Review of a minibinder against a cyclophilin-like fold protein from Yaniella sp.

The surface covered by the binder ran across several strands of the target and their adjoining loops, where exposed aromatic side chains lay among charged ones. The target was a cyclophilin-like fold protein from Yaniella sp., possibly a single domain of it, and the binder was an 85-residue helical protein that faced it mainly with helices 2 and 3. Nothing was tested in the laboratory: all structures and effects on binding came from a model.

Target sequence: MTVSIVHFTTDTTRVEVTMSENNAATQDFLSKLPMTVTFEDFHGKEKIAFPDERIDATGAPGMAAEIGDFFCYAPWGNFGFFYEPLAFSDDNIRMGRTDNIEGVQALDGQRVRISRAD

Starting binder sequence: MSERDRDFRRNFRKLRKLMKKVKEHFPEDEEVKYDLDRFLLYAKRKKDREKDRERLREKFEKLVRKNMEDEELLEEFIDEIERLS

Modelled complex:
Amino acid sequence: MTVSIVHFTTDTTRVEVTMSENNAATQDFLSKLPMTVTFEDFHGKEKIAFPDERIDATGAPGMAAEIGDFFCYAPWGNFGFFYEPLAFSDDNIRMGRTDNIEGVQALDGQRVRISRAD
Amino acid sequence: MSERDRDFRRNFRKLRKLMKKVKEHFPEDEEVKYDLDRFLLYAKRKKDREKDRERLREKFEKLVRKNMEDEELLEEFIDEIERLS
């Protein structure tokens, strides 16, 4: 299986996310690219966005979150990044990850273009 | 700003006030309160009237109903979710 690389691009930064997980949410997310969203901070623990077209995560497994996880929030079909670990939740679906935490933090306040690199 | 936008903001503020009362039932449980704040974020982002109300009711009940015995507050909160349209 080929692992997709996705770029989150603004005027000043580009974050690479490795879409390492093979699940329904990951497949649906990729099928809806390219897209443009804005990210919001949530409690300094998550960076989250709300796409125009919600991600369908039906059947995807939950996770215990790790720093750098790119995830879908299944009940609402939105997505984001974790800055801190969280306990297991069926609602949080891992799609991929990034090591570039500073880049994720810099996404605020800008339109972010999300596209496949491959 | 439209009349619909003003109504939504008023109703969301009422929901936020009710949430303060809900949180008083979980004074030592920071994890539940964190998830209740996530609920408020999503309630503010409501886009699809019927499906989003269903999502909000299900999430709220998953978080609180078994751990909160104040049935009147639960009913009032659910009614307010219905008004976010």

Every mutation was made in the binder. Each mutant was built from, and compared with, the best design so far, called the working design.

Mutant 1 combined p.Tyr34Met and p.Leu56Phe. Tyr34, in helix 2, lay against the target's Phe42, His43 and Lys45 and hydrogen-bonded to its Glu46; Leu56, in helix 3, rested on target Trp76. Predicted affinity decreased, and the starting design was retained. The model could not place the mutant reliably. Methionine lacks the ring and hydroxyl of tyrosine, and phenylalanine may have crowded Trp76, but the two effects could not be separated.

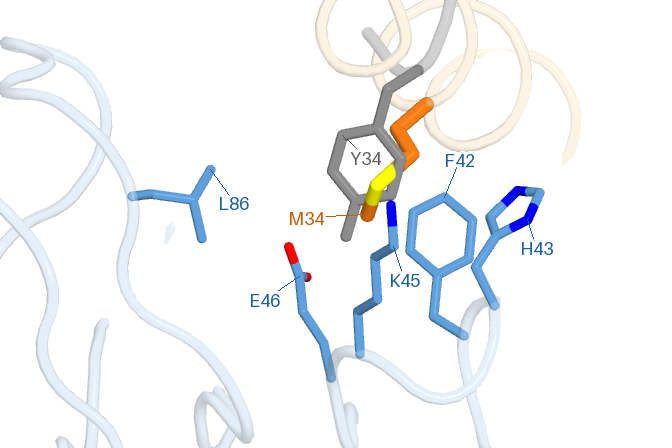
Binder p.Tyr34Met near target Phe42, His43, Lys45, Glu46 and Leu86, with the old side chain gray, the new one orange and the target's residues blue. Only one of the repeated predictions is pictured each time, with dashes for its possible hydrogen bonds; the text goes by what most predictions agree on, which may be fewer bonds.

Mutant 2 carried p.Tyr42His and p.Arg45Trp, both in helix 2. Tyr42 contacted the target's Phe50, Tyr73 and Trp76 and hydrogen-bonded to its Asn78, while Arg45 formed a salt bridge with target Glu40 and leaned on Phe50. The pair was predicted to diminish binding and was dropped. No dependable complex emerged. Losing the charge pair, or putting a more polar ring among the target's aromatics, could have been responsible.

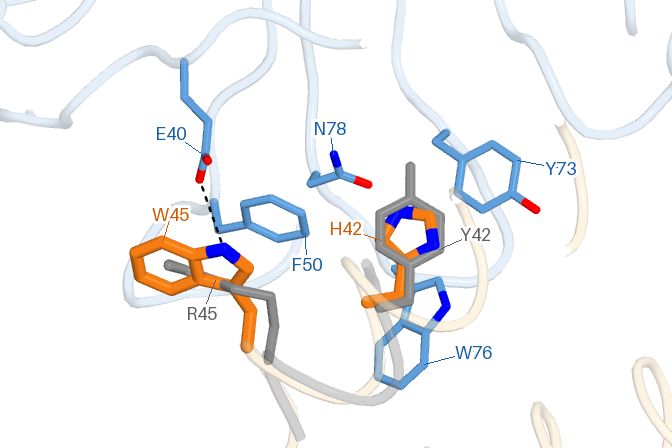
Binder p.Tyr42His and p.Arg45Trp with target Glu40, Phe50, Tyr73, Trp76 and Asn78.

Mutant 3 introduced p.Tyr42Leu, p.Arg45Phe and p.Lys47Tyr. These replaced the same tyrosine and salt-bridging arginine, plus a loop lysine that only grazed the target's Pro51, Asp52 and Arg54. The set was predicted to be strongly deleterious and was discarded. Its placement was uncertain. Phenylalanine could not have offset the charge of target Glu40, although either accompanying mutation may also have contributed.

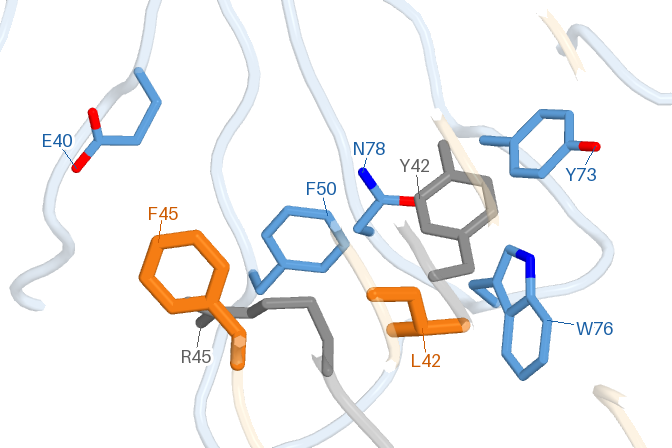
Binder p.Tyr42Leu and p.Arg45Phe with target Glu40, Phe50, Tyr73, Trp76 and Asn78.

Mutant 4 paired p.Arg45Phe with p.Arg55Gln. Arg45 was the partner of target Glu40. Arg55, in helix 3, lay on the target's Trp76 and hydrogen-bonded to its Pro75 backbone, despite the like charge of target Arg54 nearby. Predicted affinity fell sharply, so neither mutation was kept. No reliable binding geometry was found. Any relief of repulsion was apparently outweighed by losing one or both arginines.

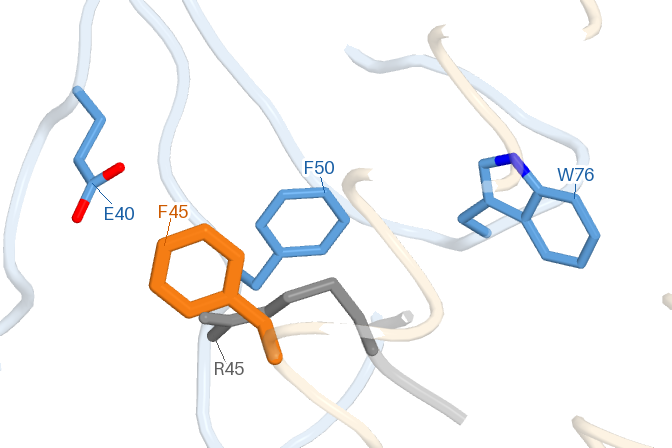
Binder p.Arg45Phe with target Glu40, Phe50 and Trp76.

Mutant 5 had only p.Leu41Trp, at a helix 2 position that touched the target's Phe42 and Phe50. The mutation was predicted to be deleterious and was not adopted. The model gave no trustworthy complex. With the surrounding binder side chains unchanged, the bulky indole may have lacked room to settle.

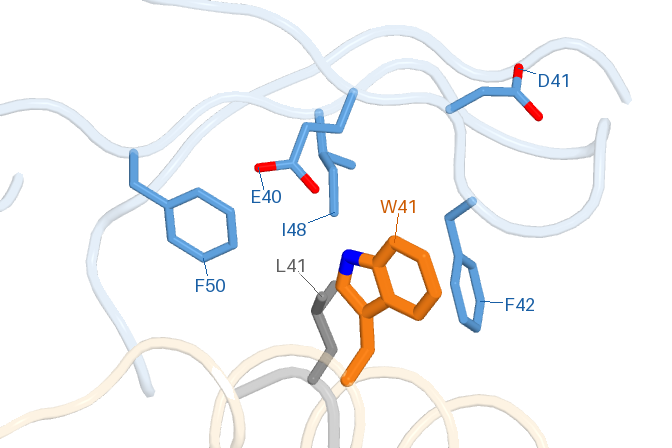
Binder p.Leu41Trp with target Glu40, Asp41, Phe42, Ile48 and Phe50.

Mutant 6 made p.Leu74Ala in helix 4, where the leucine had no consistent contact with the target. Predicted affinity decreased, and the leucine stayed. The mutant could not be positioned with confidence. Interface contacts did not explain this; the smaller side chain may have loosened the binder's own helical packing.

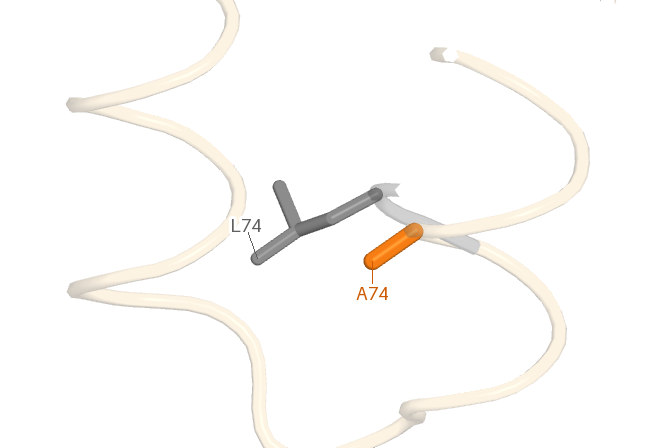
Binder p.Leu74Ala, with no target residue close enough to be drawn.

Mutant 7 placed p.Lys46Val in the loop after helix 2, where the lysine brushed target Trp76. The change was predicted to be neutral, and the working design stood. Valine made no lasting target contact, suggesting that the lysine's light touch had contributed little.

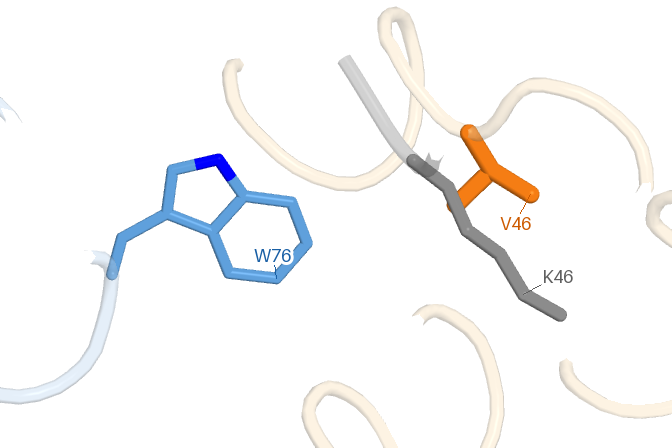
Binder p.Lys46Val with target Trp76.

Mutant 8 tested p.Asp37Ile in helix 2. The aspartate sat against the target's Phe42 and His43 and hydrogen-bonded to the histidine. The substitution was predicted to diminish binding greatly and was rejected. No well-defined complex remained. A branched hydrophobic side chain may have fitted this polar edge poorly, beyond simply removing a hydrogen bond.

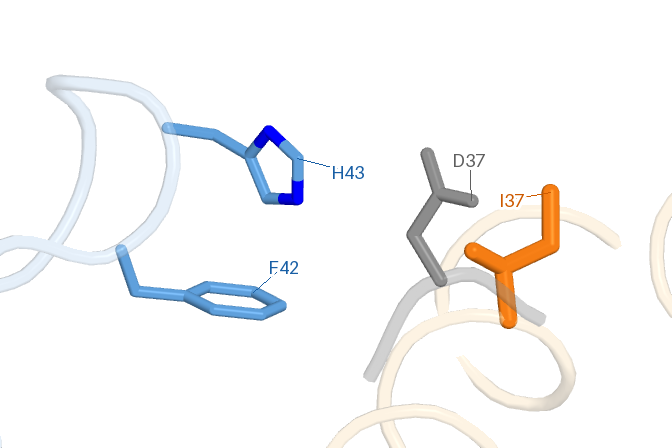
Binder p.Asp37Ile with target Phe42 and His43.

Mutant 9 brought together p.Leu41Trp, p.Tyr42Ile and p.Lys59His. Leu41 touched the target's Phe42 and Phe50, and Tyr42 met its Phe50, Tyr73, Trp76 and Asn78. Lys59, in helix 3, hydrogen-bonded to target Tyr73 and paired with target Asp91. Predicted affinity increased, and this became the working design. Trp41 spread across the target's Glu40, Phe42, His43, Ile48 and Phe50, while Ile42 kept the aromatic contacts without reaching Asn78. His59 gave up the salt bridge but nestled against target Tyr73, Pro75 and Trp76, hydrogen-bonding to the tyrosine and tryptophan. Elsewhere, binder Tyr34 reached target Leu86, and binder Arg38 gained a hydrogen bond to target Asn92. Binder Tyr34 and Asp37 both left target His43, so those contacts seemed dispensable here. Since Trp41 alone had been predicted to be deleterious, it evidently depended on its companions, perhaps because the smaller Ile42 made room.

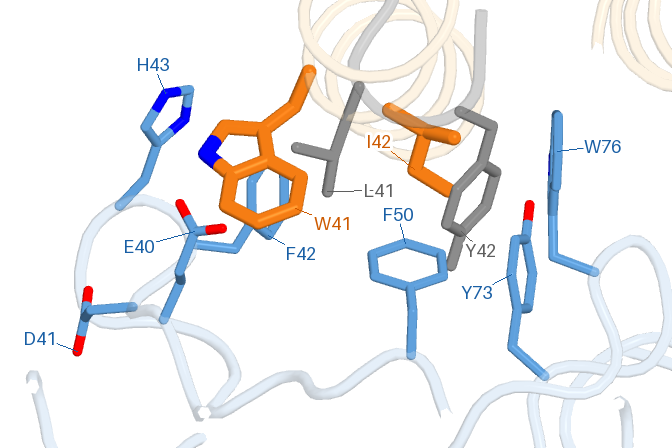
Binder p.Leu41Trp and p.Tyr42Ile with target Glu40, Asp41, Phe42, His43, Phe50, Tyr73 and Trp76.

Mutant 10 added p.Arg38Lys in helix 2. The arginine lay against the target's Phe42 and Tyr73, formed a salt bridge with its Glu46 and hydrogen-bonded to its Asn92. This mutation was predicted to boost binding and was carried forward. Lysine lost the bond to Asn92 but preserved the salt bridge and aromatic contacts, and also packed against Glu46. Its slimmer end probably suited the space better than a broad guanidinium group while supplying the same charge.

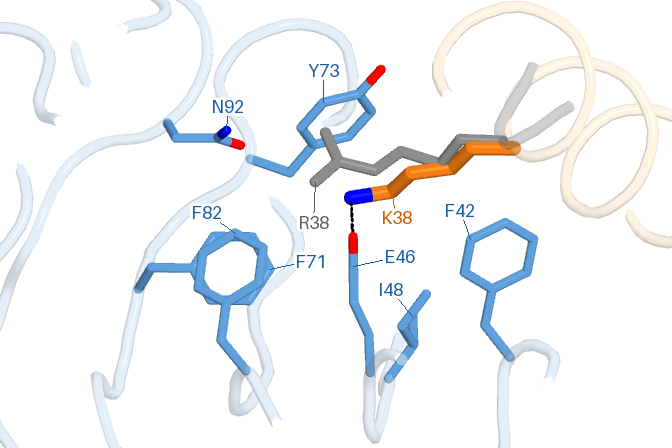
Binder p.Arg38Lys with target Phe42, Glu46, Ile48, Phe71, Tyr73, Phe82 and Asn92.

Mutant 11 contained p.Tyr34Ile. The tyrosine now touched the target's Phe42, Lys45, Glu46 and Leu86, with its hydrogen bond to Glu46 intact. Predicted affinity went down, so tyrosine was retained. Isoleucine only skimmed Leu86, binder Lys38 stopped packing against target Glu46, and binder Asp35 came near the like-charged target Asp91. The tyrosine's reach and hydroxyl probably both helped to seat this end of helix 2.

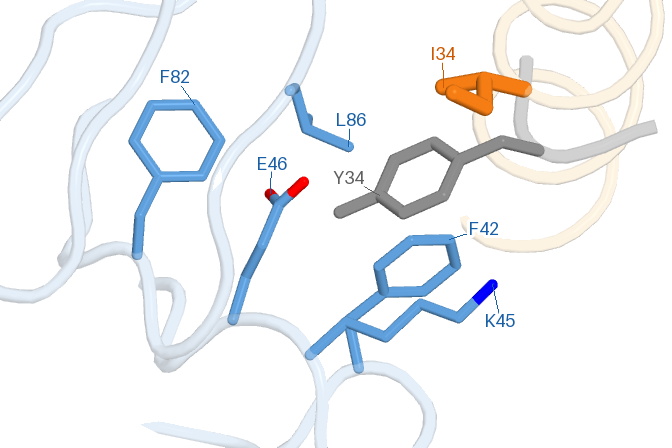
Binder p.Tyr34Ile with target Phe42, Lys45, Glu46, Phe82 and Leu86.

Mutant 12 combined p.Trp41Val, p.Ile42Tyr and p.Arg45His. Trp41 covered the target's Glu40, Asp41, Phe42, Ile48 and Phe50; Ile42 met its Phe50, Tyr73 and Trp76; and Arg45 paired with its Glu40. The combination was predicted to be deleterious and was set aside. Val41 reached only Phe42 and Phe50, and Tyr42 touched the same aromatics as isoleucine had. His45 contacted Phe50 and offered Glu40 a hydrogen bond in place of the salt bridge. Reduced coverage and weaker charge pairing were plausible causes, though neither was isolated.

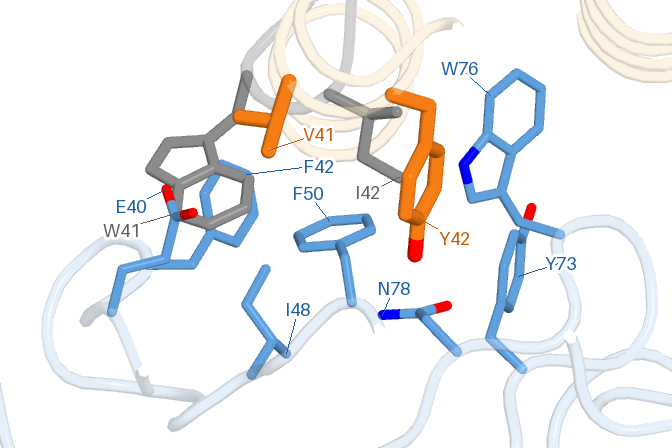
Binder p.Trp41Val and p.Ile42Tyr with target Glu40, Phe42, Ile48, Phe50, Tyr73, Trp76 and Asn78.

Mutant 13 made p.Glu31Asn early in helix 2, where the glutamate lightly touched target Ala87. Predicted affinity was essentially unchanged, and glutamate was kept. Asparagine made the same glancing contact, suggesting that charge mattered little at this rim position.

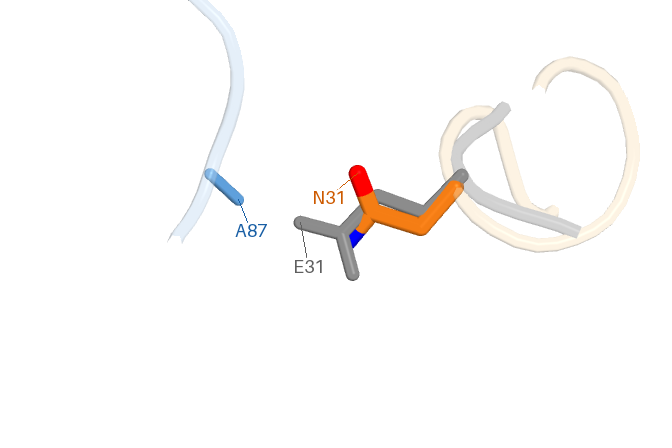
Binder p.Glu31Asn with target Ala87.

Mutant 14 carried p.Glu31Phe, p.Asp52His and p.Arg55Lys. Glu31 grazed target Ala87, and Asp52, in helix 3, formed a salt bridge with target Arg54 and touched Trp76. Arg55 lay against both of those target residues and hydrogen-bonded to the Pro75 backbone. A large decrease in affinity was predicted, and the working design was unchanged. The model found no convincing placement. Removing the aspartate may have left the positive charge at binder position 55 unbalanced beside target Arg54, but the other mutations could have shared the blame.

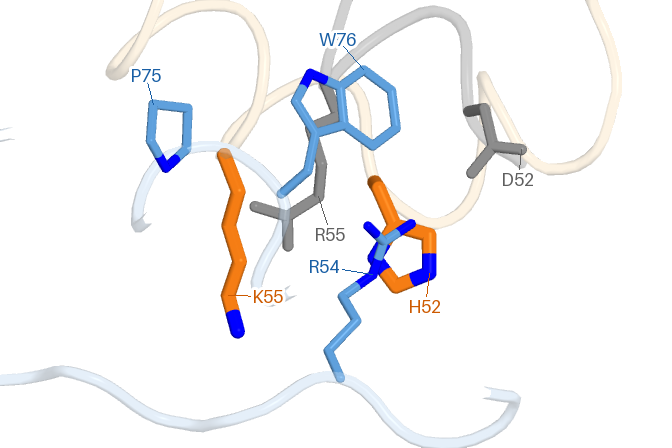
Binder p.Arg55Lys and p.Asp52His, laid onto the earlier design's pose, with target Arg54, Pro75 and Trp76.

Mutant 15 introduced p.Tyr34Met, p.Asp52Leu and p.His59Tyr. Tyr34 hydrogen-bonded to target Glu46 and touched its neighbors, Asp52 paired with target Arg54 beside Trp76, and His59 hydrogen-bonded to target Tyr73 and Trp76. Together they were predicted to diminish binding severely, and none was kept. The binder shifted: Met34 touched only target Leu86, Leu52 only Trp76, and Tyr59 scarcely reached Asp91. Binder Arg55 also lost its bond to the target's Pro75 backbone. A new salt bridge from binder Glu58 to target Arg54 apparently could not compensate for losing polar anchors on both helices.

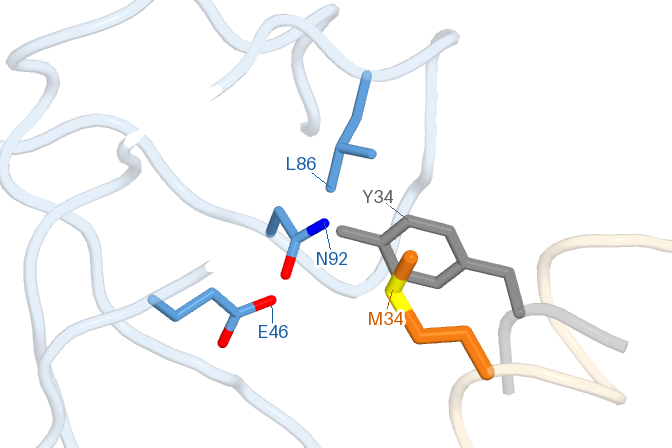
Binder p.Tyr34Met with target Glu46, Leu86 and Asn92, the old binder laid onto the new pose.

Mutant 16 paired p.Glu24Lys with p.Lys66Tyr. Glu24, in helix 1, had no persistent target contact, and Lys66, in a loop, just reached target Ser89. The pair was predicted to be beneficial and became the working design. Neither new residue held a contact with the target, so the interface did not explain the gain. An effect on the binder's own fold or charge was possible.

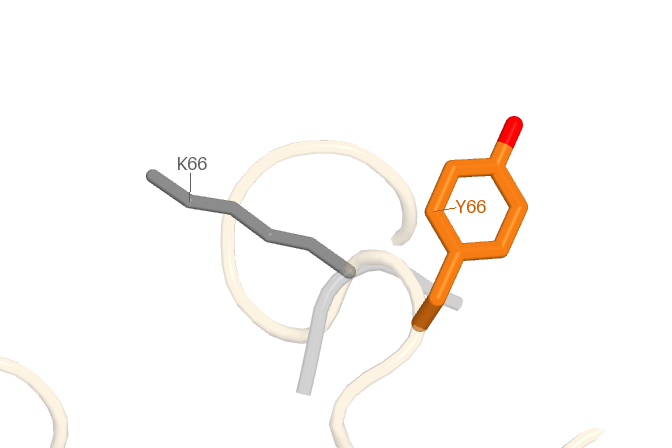
Binder p.Lys66Tyr, with the old binder laid onto the new pose and no target residue close enough to be drawn.

Mutant 16 was the best design overall, with a confidently modelled interface and a predicted affinity far above that of the start. It carried p.Glu24Lys, p.Arg38Lys, p.Leu41Trp, p.Tyr42Ile, p.Lys59His and p.Lys66Tyr.

Final binder sequence: MSERDRDFRRNFRKLRKLMKKVKKHFPEDEEVKYDLDKFLWIAKRKKDREKDRERLREHFEKLVRYNMEDEELLEEFIDEIERLS

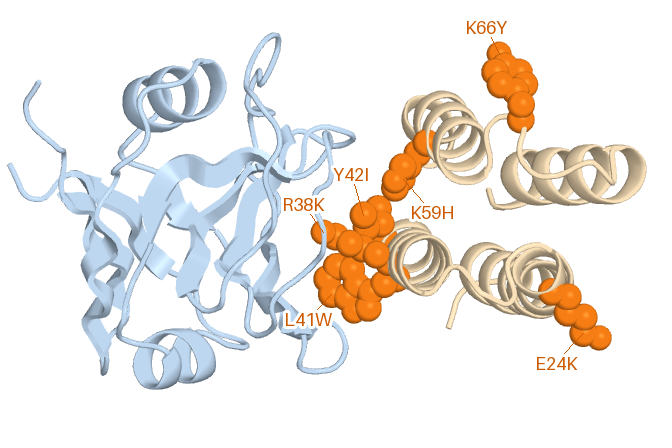
The whole final complex, with the target pale blue, the binder pale orange and the side chains that differ from the start as orange spheres.

The predictions favored a binder that covered the target's Phe42, Phe50, Tyr73 and Trp76 while pairing with the charges around them. On helix 2, this meant tyrosine at 34 and lysine at 38, both engaging target Glu46, and tryptophan at 41, spanning target Phe42, Ile48 and Phe50. The tryptophan was favored only alongside the compact Ile42 and the hydrogen-bonding His59, which met target Tyr73 and Trp76. Binder Arg45 paired with target Glu40, and binder Asp52 and Lys62 with target Arg54 and Asp91, while binder Arg55 and Leu56 covered Trp76. Support for those residues came from contacts or combined mutations alone.

Binder positions 31 and 46 tolerated the single substitutions tried. The predictions argued against aliphatic residues at 34, isoleucine at 37, enlarging 41 on its own, and trimming the leucine at 74. They also disfavored every combination that traded the charge at binder position 45 or 52 for a ring or a hydrophobic side chain.